Side-chain swaps in a minibinder for an HxlR-type protein

The target was an HTH hxlR-type domain-containing protein from Actinomycetes.

Target sequence: MALTRQDAAAASCEDETCPIARAVRVLDGKWTMLIIRDLLGGVRRFSELRASLVGISPKTLTDRLRELEGGGLVTRTVYAEIPPRVEYRLTETGRRLGPVVDALAVWGAGLADGPREAAGTVGTRTSAHTSAAGPQV

Starting binder sequence: PSEEEVEEFLKSLPESGRRVFKAMFDVLKEMVAEEMGASSSSSSSGLSDEELRALRKALMKMMKRMMNLQ

Folding the sequences together gives this model.
């Protein structure tokens, strides 16, 4: 009888046609929470995000922003100026990731107590602090 | 079953980790509801018990990746 308990229906929801899998995929990426953290600090231009996210390629950042926009977490706005100004900001839903980012910071510190035992986990956050104090806030 | 696995995972987490799970679960529910276009109305969640279990399991897997992939 239903021995595997049909986790198949729920577990088989792992491809791109399943809304659950898509939503998780939007959040499940190396750069995703870092982008969100930057945008929680204010509206950003593409170049500002690239400067803050050291090592990200322009293509990767573009793709991630497109995914975040498609997931309803980010809005891209073009202002009619000369030259045009393009800005990214969080939607209302995206701003609800603030508690997630905050909780991740605390949880990440606790993870450092485990097998990693890496020193200077607090120091890793320092660069994000300084970027938040950037001139264009 | 998957529900028991998720419960064991949550019990293994410190409070800070459970707060991450809860906060992310709440946002993920809203994201799924928005994608389905059932955003208005008070039938807000719109997710069946099976869908909620799938979401919890998917979130558990994502958090496990966060713990193992630094």
């Amino acid at each position: 009888m239903a021995l595997t308990r049909q986790d198949a229906a729920a577990a088989s929801c792992e491809d791109e046609t399943c809304p659950i899998a898509r939503a998780v995929r939007v959040l499940d990426g190396k750069w995703t929470m870092l982008i969100i953290r930057d945008l929680l600090g204010g509206v950003r231009r593409f170049s500002e995000l690239r400067a803050s996210l050291v090592g990200i390629s322009p293509k990767t950042l573009t793709d991630r922003l497109r995914e975040l926009e498609g997931g309803g977490l980010v809005t891209r706005t073009v202002y009619a100026e000369i030259p045009p100004r393009v800005e990214y900001r969080l939607t209302e839903t995206g701003r609800r990731l603030g508690p997630v980012v905050d909780a991740l910071a605390v949880w990440g510190a606790g993870l450092a107590d485990g097998p990693r035992e890496a020193a200077g986990t607090v120091g890793t956050r320092t660069s994000a602090h300084t970027s938040a104090a950037g001139p264009q806030v | 079953p998957s529900e028991e696995e998720v419960e064991e995972f949550l019990k293994s987490l410190p409070e800070s980790g459970r707060r991450v799970f809860k906060a992310m679960f709440d946002v993920l529910k809203e994201m799924v509801a928005e994608e389905m276009g059932a955003s208005s109305s008070s039938s807000s969640s719109g997710l069946s018990d099976e869908e909620l279990r799938a979401l919890r399991k998917a979130l558990m897997k994502m958090m496990k990746r966060m713990m193992n992939l630094q």

All structures here were modeled, and every effect on binding is an estimate that has not been tested experimentally.

The first round swapped binder Leu13 to Pro, Pro14 to Phe and Glu51 to Asn. The first two, in a loop, had rested on target Trp107, and Glu51, in helix 3, on target Ile20. The set was predicted to be very damaging, so the starting design remained the template. Asn51 kept its contact, but the loop nearly let go of Trp107 and the binder shifted, suggesting that the loop helped to seat it.

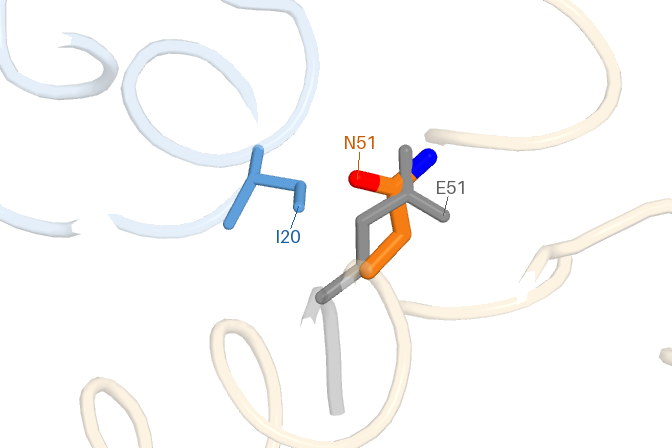
Binder Glu51 to Asn beside target Ile20, with the old side chain gray, the new one orange and the target's residues blue. In every panel, a dashed line is a polar contact in that particular model; the text follows the consensus of the predictions, so the two can differ.

Round two changed binder Met62 to Leu in helix 3, where methionine lay against target Val24, Leu27 and Asp28. This was predicted to improve binding and became the template. Leucine still met Val24 and Asp28 without gaining a partner, so the benefit may have come from a less flexible hydrophobic side chain.

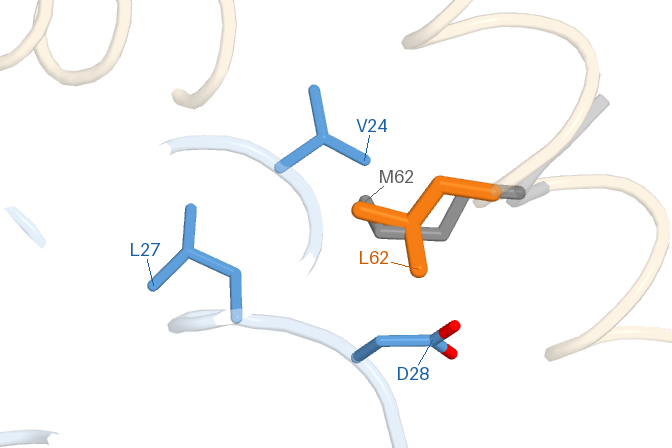
Binder Met62 to Leu with target Val24, Leu27 and Asp28.

Next came binder Glu30 to Lys and Glu35 to Gln in helix 2, with Arg65 to Tyr in helix 3. The originals formed salt bridges to target Arg96, Arg22 and Asp28, respectively. The calculation strongly disfavored the combination. All those bridges disappeared, as did one from binder Lys61 to target Glu14, and Lys30 put a positive charge beside Arg96, probably adding repulsion.

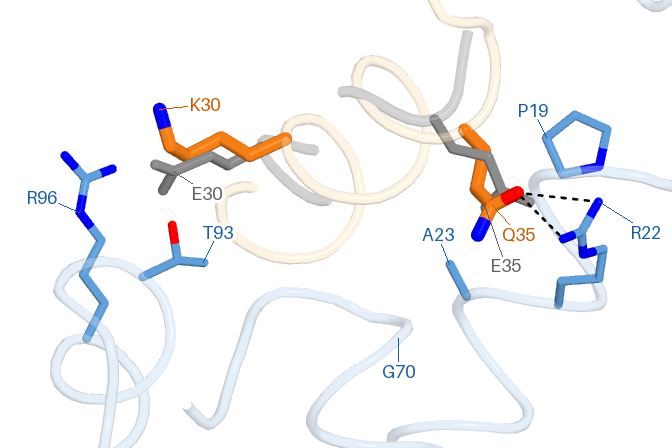
Binder Glu35 to Gln and Glu30 to Lys with target Arg22 and Arg96.

Round four took binder Glu50 to Lys, at a helix 3 position with no lasting hold on the target. The reversal was predicted to be tolerated, and the template stood. Lysine found no partner either, which likely explains the indifference, although binder Pro14 slipped off target Trp107.

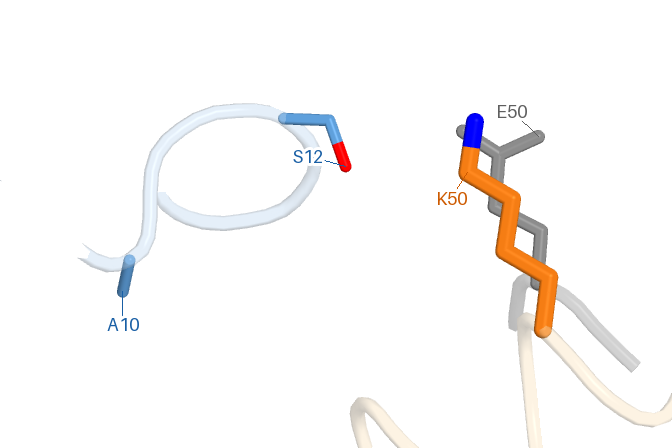
Binder Glu50 to Lys with target Ala10 and Ser12.

Binder Lys61 to Glu, in round five, replaced the helix 3 residue paired with target Glu14. Predicted binding hardly moved, and lysine was retained. Glutamate made no persistent contact, so this bridge to a target loop seemed dispensable.

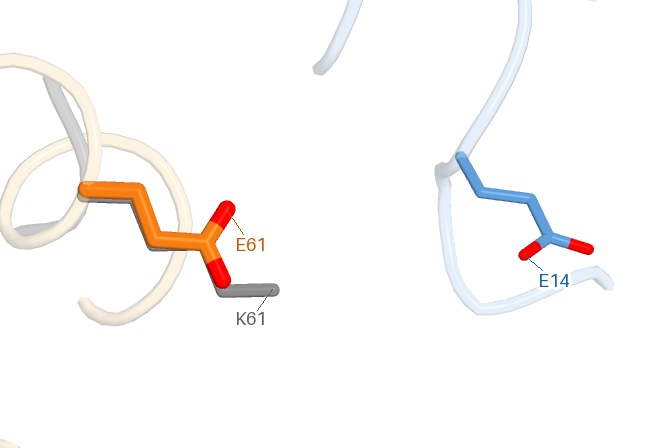
Binder Lys61 to Glu with target Glu14.

Round six changed binder Leu62 to Ala, where leucine touched target Val24 and Asp28. This was predicted to impair binding severely. Alanine kept Asp28 but no longer reached Val24, probably leaving that hydrophobic surface poorly covered.

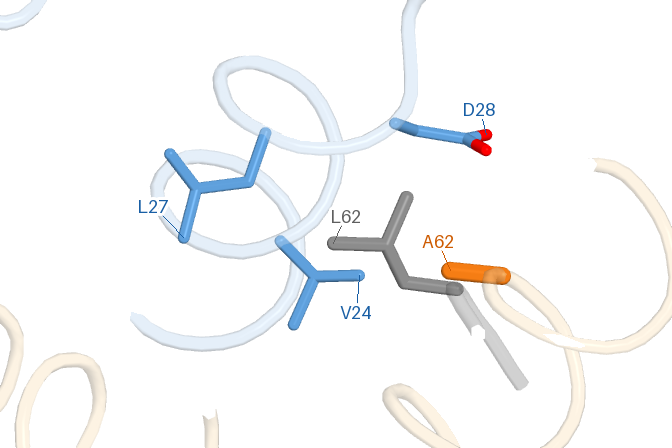
Binder Leu62 to Ala with target Val24, Leu27 and Asp28.

Round seven combined binder Pro14 to Lys, Ala54 to Arg and Leu62 to Gln. On the target, proline had touched Trp107, alanine had grazed Cys13 and Ile20, and leucine had met Val24 and Asp28. The variant was heavily disfavored by the calculation. Lys14 left Trp107, Arg54 only brushed the surface, and Gln62 kept leucine's partners while hydrogen bonding to the backbone of target Leu27. That bond may not have repaid the loss of nonpolar packing, though no swap was isolated.

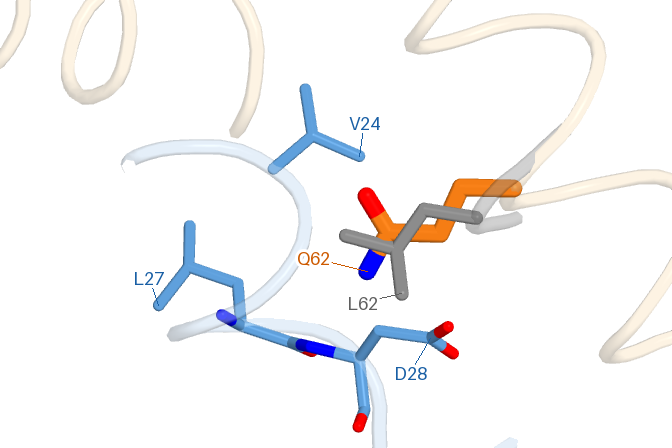
Binder Leu62 to Gln with target Val24, Leu27 and Asp28.

In round eight, binder Met66 to Glu altered a helix 3 residue lying against target Leu104. It was predicted to be highly damaging. The carboxylate sat near target Asp28, presumably trading a hydrophobic contact for repulsion.

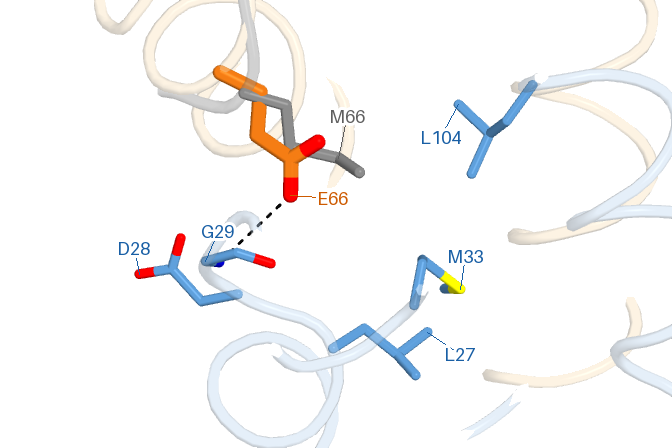
Binder Met66 to Glu with target Asp28, Met33 and Leu104.

Round nine brought binder Ala23 to Leu in helix 2, Gly46 to Asp in a loop and Ala58 to His in helix 3. The first had touched target Val100, the second had no regular partner, and the third just reached target Ile20 and Val24. Together they were predicted to be advantageous, and all entered the template. Leu23 now met target Pro99, while Asp46 stayed free. His58 nestled among target Glu14, Ile20, Ala21 and Val24 and hydrogen bonded to the Cys13 backbone. Filling that space is a plausible explanation, but the contributions cannot be separated.

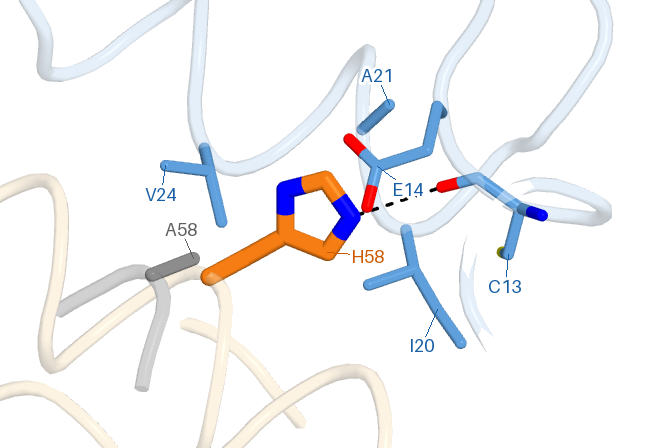
Binder Ala58 to His with target Cys13, Glu14, Ile20, Ala21 and Val24.

Round ten made binder swaps Glu50 to Ala, Ala54 to Gln and Lys57 to Ile along helix 3. Only Ala54 had engaged the target, at Cys13 and Ile20. The calculation was indifferent, and the template was unchanged. Gln54 held Cys13 and the other two remained unengaged, consistent with positions at or beyond the rim.

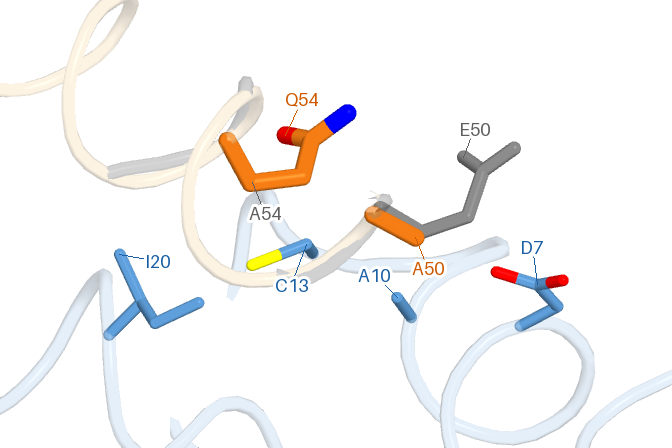
Binder Ala54 to Gln and Glu50 to Ala with target Cys13 and Ile20, the old binder overlaid on the new pose.

Binder Val27 to Tyr and Leu28 to Phe, in helix 2, joined Leu62 to Arg in round eleven. Their target partners had been Arg96 and Leu97 for Val27; Ala23, Val24 and Leu27 for Leu28; and Val24, Leu27 and Asp28 for Leu62. The set was predicted to be tolerated but was not adopted. Both rings kept the old partners, with tyrosine adding a hydrogen bond to the target Thr93 backbone and phenylalanine reaching target Val26. Arg62 lay along Leu27 and formed a salt bridge with Asp28. Packing lost by binder Leu13 and Met31 may have offset these gains.

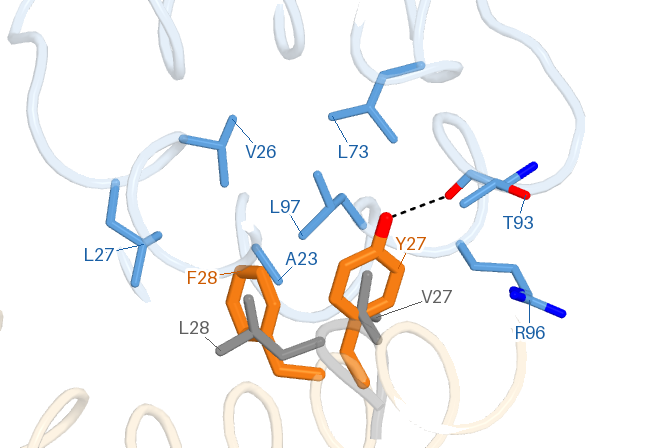
Binder Leu28 to Phe and Val27 to Tyr with target Ala23, Val26, Leu27, Thr93, Arg96 and Leu97.

Round twelve tried binder Glu35 to Gln alone, where glutamate rested on target Pro19 and paired with Arg22. The swap was predicted to be neutral, and glutamate stayed. Glutamine only skimmed Arg22, so losing this bridge was probably not enough to explain round three.

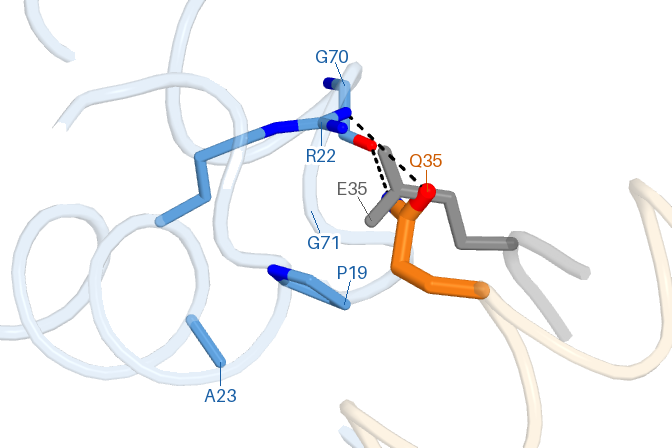
Binder Glu35 to Gln with target Pro19 and Arg22.

In round thirteen, binder Glu30 to Met replaced a side chain that touched target Thr93 and bridged to Arg96. The calculation disfavored it sharply. The binder could no longer be placed reliably, leaving its contacts unknown. Along with the earlier lysine variant, this suggested that a negative charge facing Arg96 mattered.

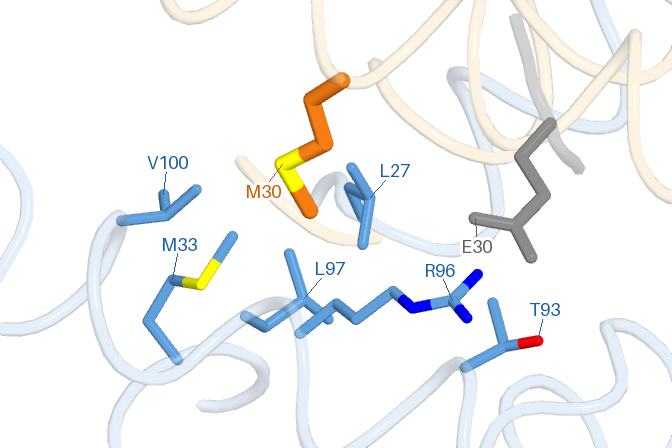
Binder Glu30 to Met, overlaid on the template's pose, with target Thr93, Arg96 and Leu97.

Round fourteen swapped binder Pro1 to Met, Val20 to Ile and Met24 to Arg. The terminal proline had no stable partner, while in helix 2 Val20 met target Ala103, Leu104 and Trp107, and Met24 met target Leu27 and Val100. The swaps were predicted to impair binding greatly, and no dependable arrangement emerged. Burying arginine in that nonpolar patch is a likely cause, although isoleucine could also have crowded its neighbors.

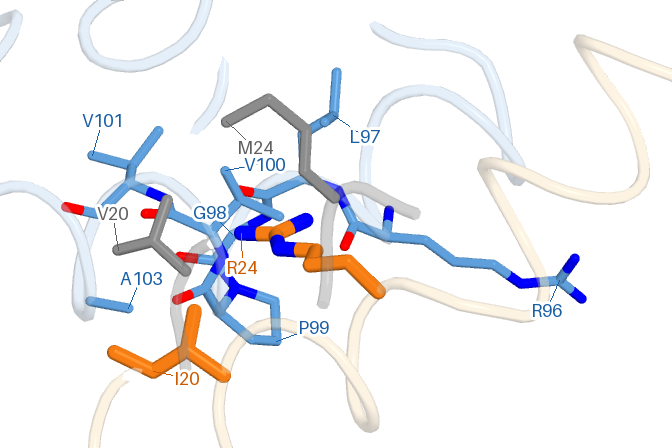
Binder Val20 to Ile and Met24 to Arg, overlaid on the template's pose, with target Leu97, Val100 and Ala103.

Round fifteen isolated binder Ala54 to Gln, where alanine touched target Cys13 and Ile20. It was predicted to be tolerated, leaving the template as it was. Glutamine kept both partners, its extra length apparently adding little.

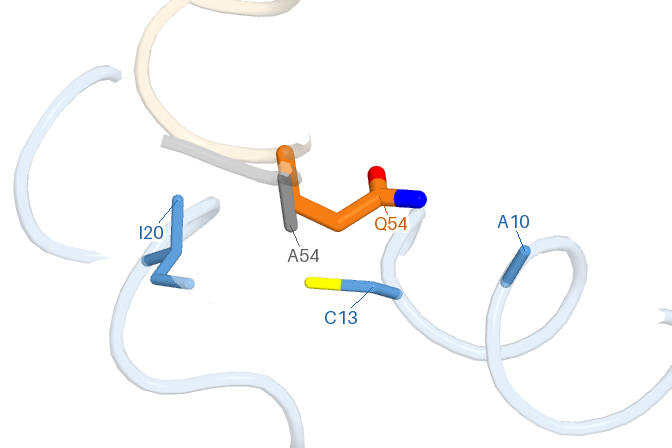
Binder Ala54 to Gln with target Ala10, Cys13 and Ile20.

Round sixteen grouped binder Val32 to Ile, Glu51 to Lys and Met63 to Glu. Valine, in helix 2, had covered target Pro19 and Ile20; in helix 3, glutamate had met Ile20 and methionine target Trp107. The group was predicted to be severely damaging, and the model gave no trustworthy placement. A carboxylate against the tryptophan ring seems unfavorable, but the other swaps may have contributed.

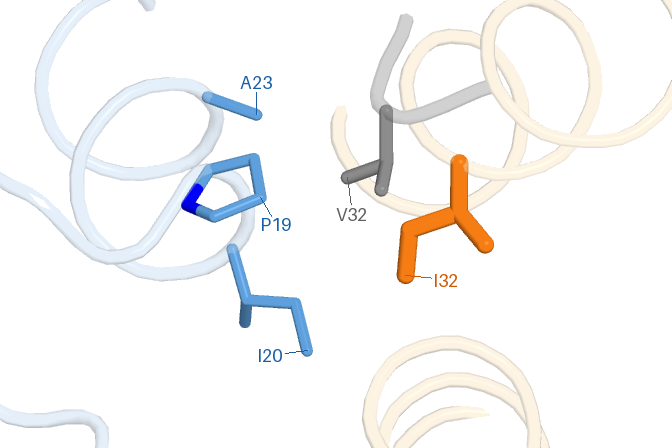
Binder Val32 to Ile, overlaid on the template's pose, with target Pro19, Ile20 and Ala23.

Binder Met67 to Ala followed in round seventeen, near the end of helix 3, where methionine leaned on target Trp107. The calculation showed no real preference, and methionine was kept. Alanine still touched the ring, so a long side chain seemed unnecessary.

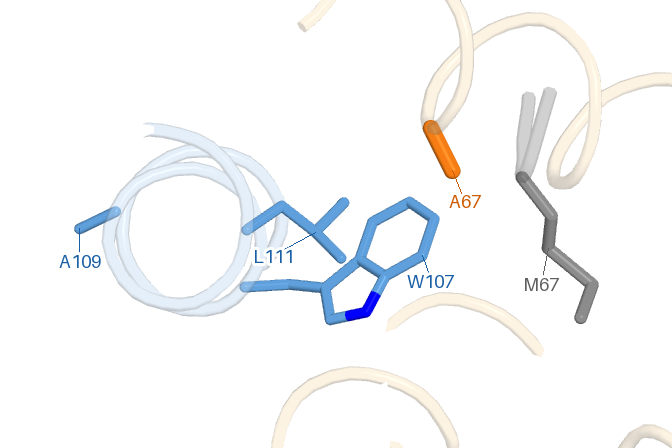
Binder Met67 to Ala with target Trp107, Ala109 and Leu111.

Round eighteen changed binder Pro1 to Ile, Leu28 to Arg and Met66 to Ile. Proline had been unengaged, leucine had sat on target Ala23, Val24 and Leu27, and methionine in this template touched target Met33. The calculation strongly disfavored the variant, whose position on the target was uncertain. Charge at hydrophobic position 28 is a reasonable suspect, though the branched isoleucine at 66 may also have fitted poorly.

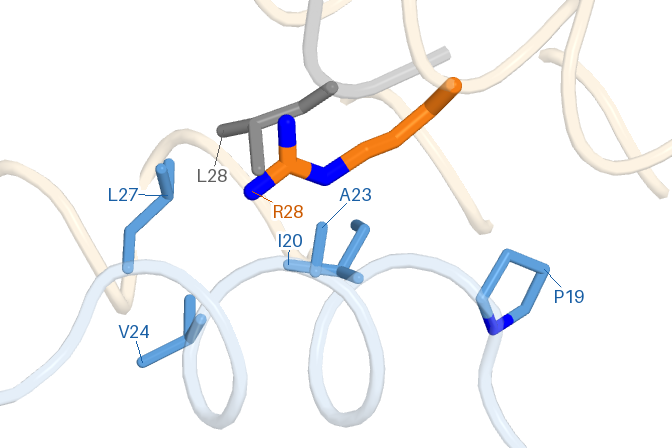
Binder Leu28 to Arg with target Ala23, Val24 and Leu27.

The best design was thus the template from round nine, carrying Ala23 to Leu, Gly46 to Asp, Ala58 to His and Met62 to Leu. The calculation favored it by a wide margin over the start and modeled its interface with confidence.

Final binder sequence: PSEEEVEEFLKSLPESGRRVFKLMFDVLKEMVAEEMGASSSSSSSDLSDEELRALRKHLMKLMKRMMNLQ

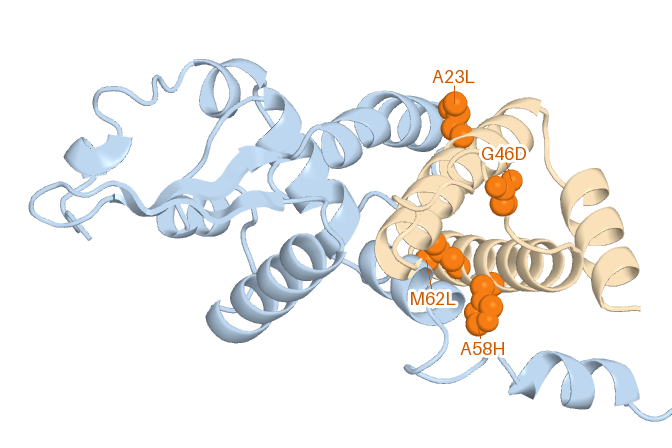
The final complex, with the target pale blue, the binder pale orange and side chains that differ from the start as orange spheres.

Overall, the predictions favored a largely hydrophobic face on binder helices 2 and 3. Binder Val20, Met24, Val27, Leu28, Met31 and Val32 covered the target's helical stretches from Pro19 to Leu27 and Arg96 to Trp107, while binder Leu13, Pro14 and Met63 gathered around Trp107. At binder position 62, leucine was preferred to methionine and greatly preferred to alanine, with arginine tolerated in one combination. Binder Leu23 and His58 were favored as part of a set with Asp46.

Among the binder's charges, Glu30 facing target Arg96 had the clearest support. The bridges from Glu35 and Lys61 appeared individually expendable, that from Arg65 was never tested alone, and positions 50, 54 and 67 allowed some freedom. The predictions argued against removing the acid at 30, placing one at 66 beside target Asp28 and, on the less certain evidence of grouped swaps, disturbing the loop at 13 and 14 or putting charge at 24, 28 or 63.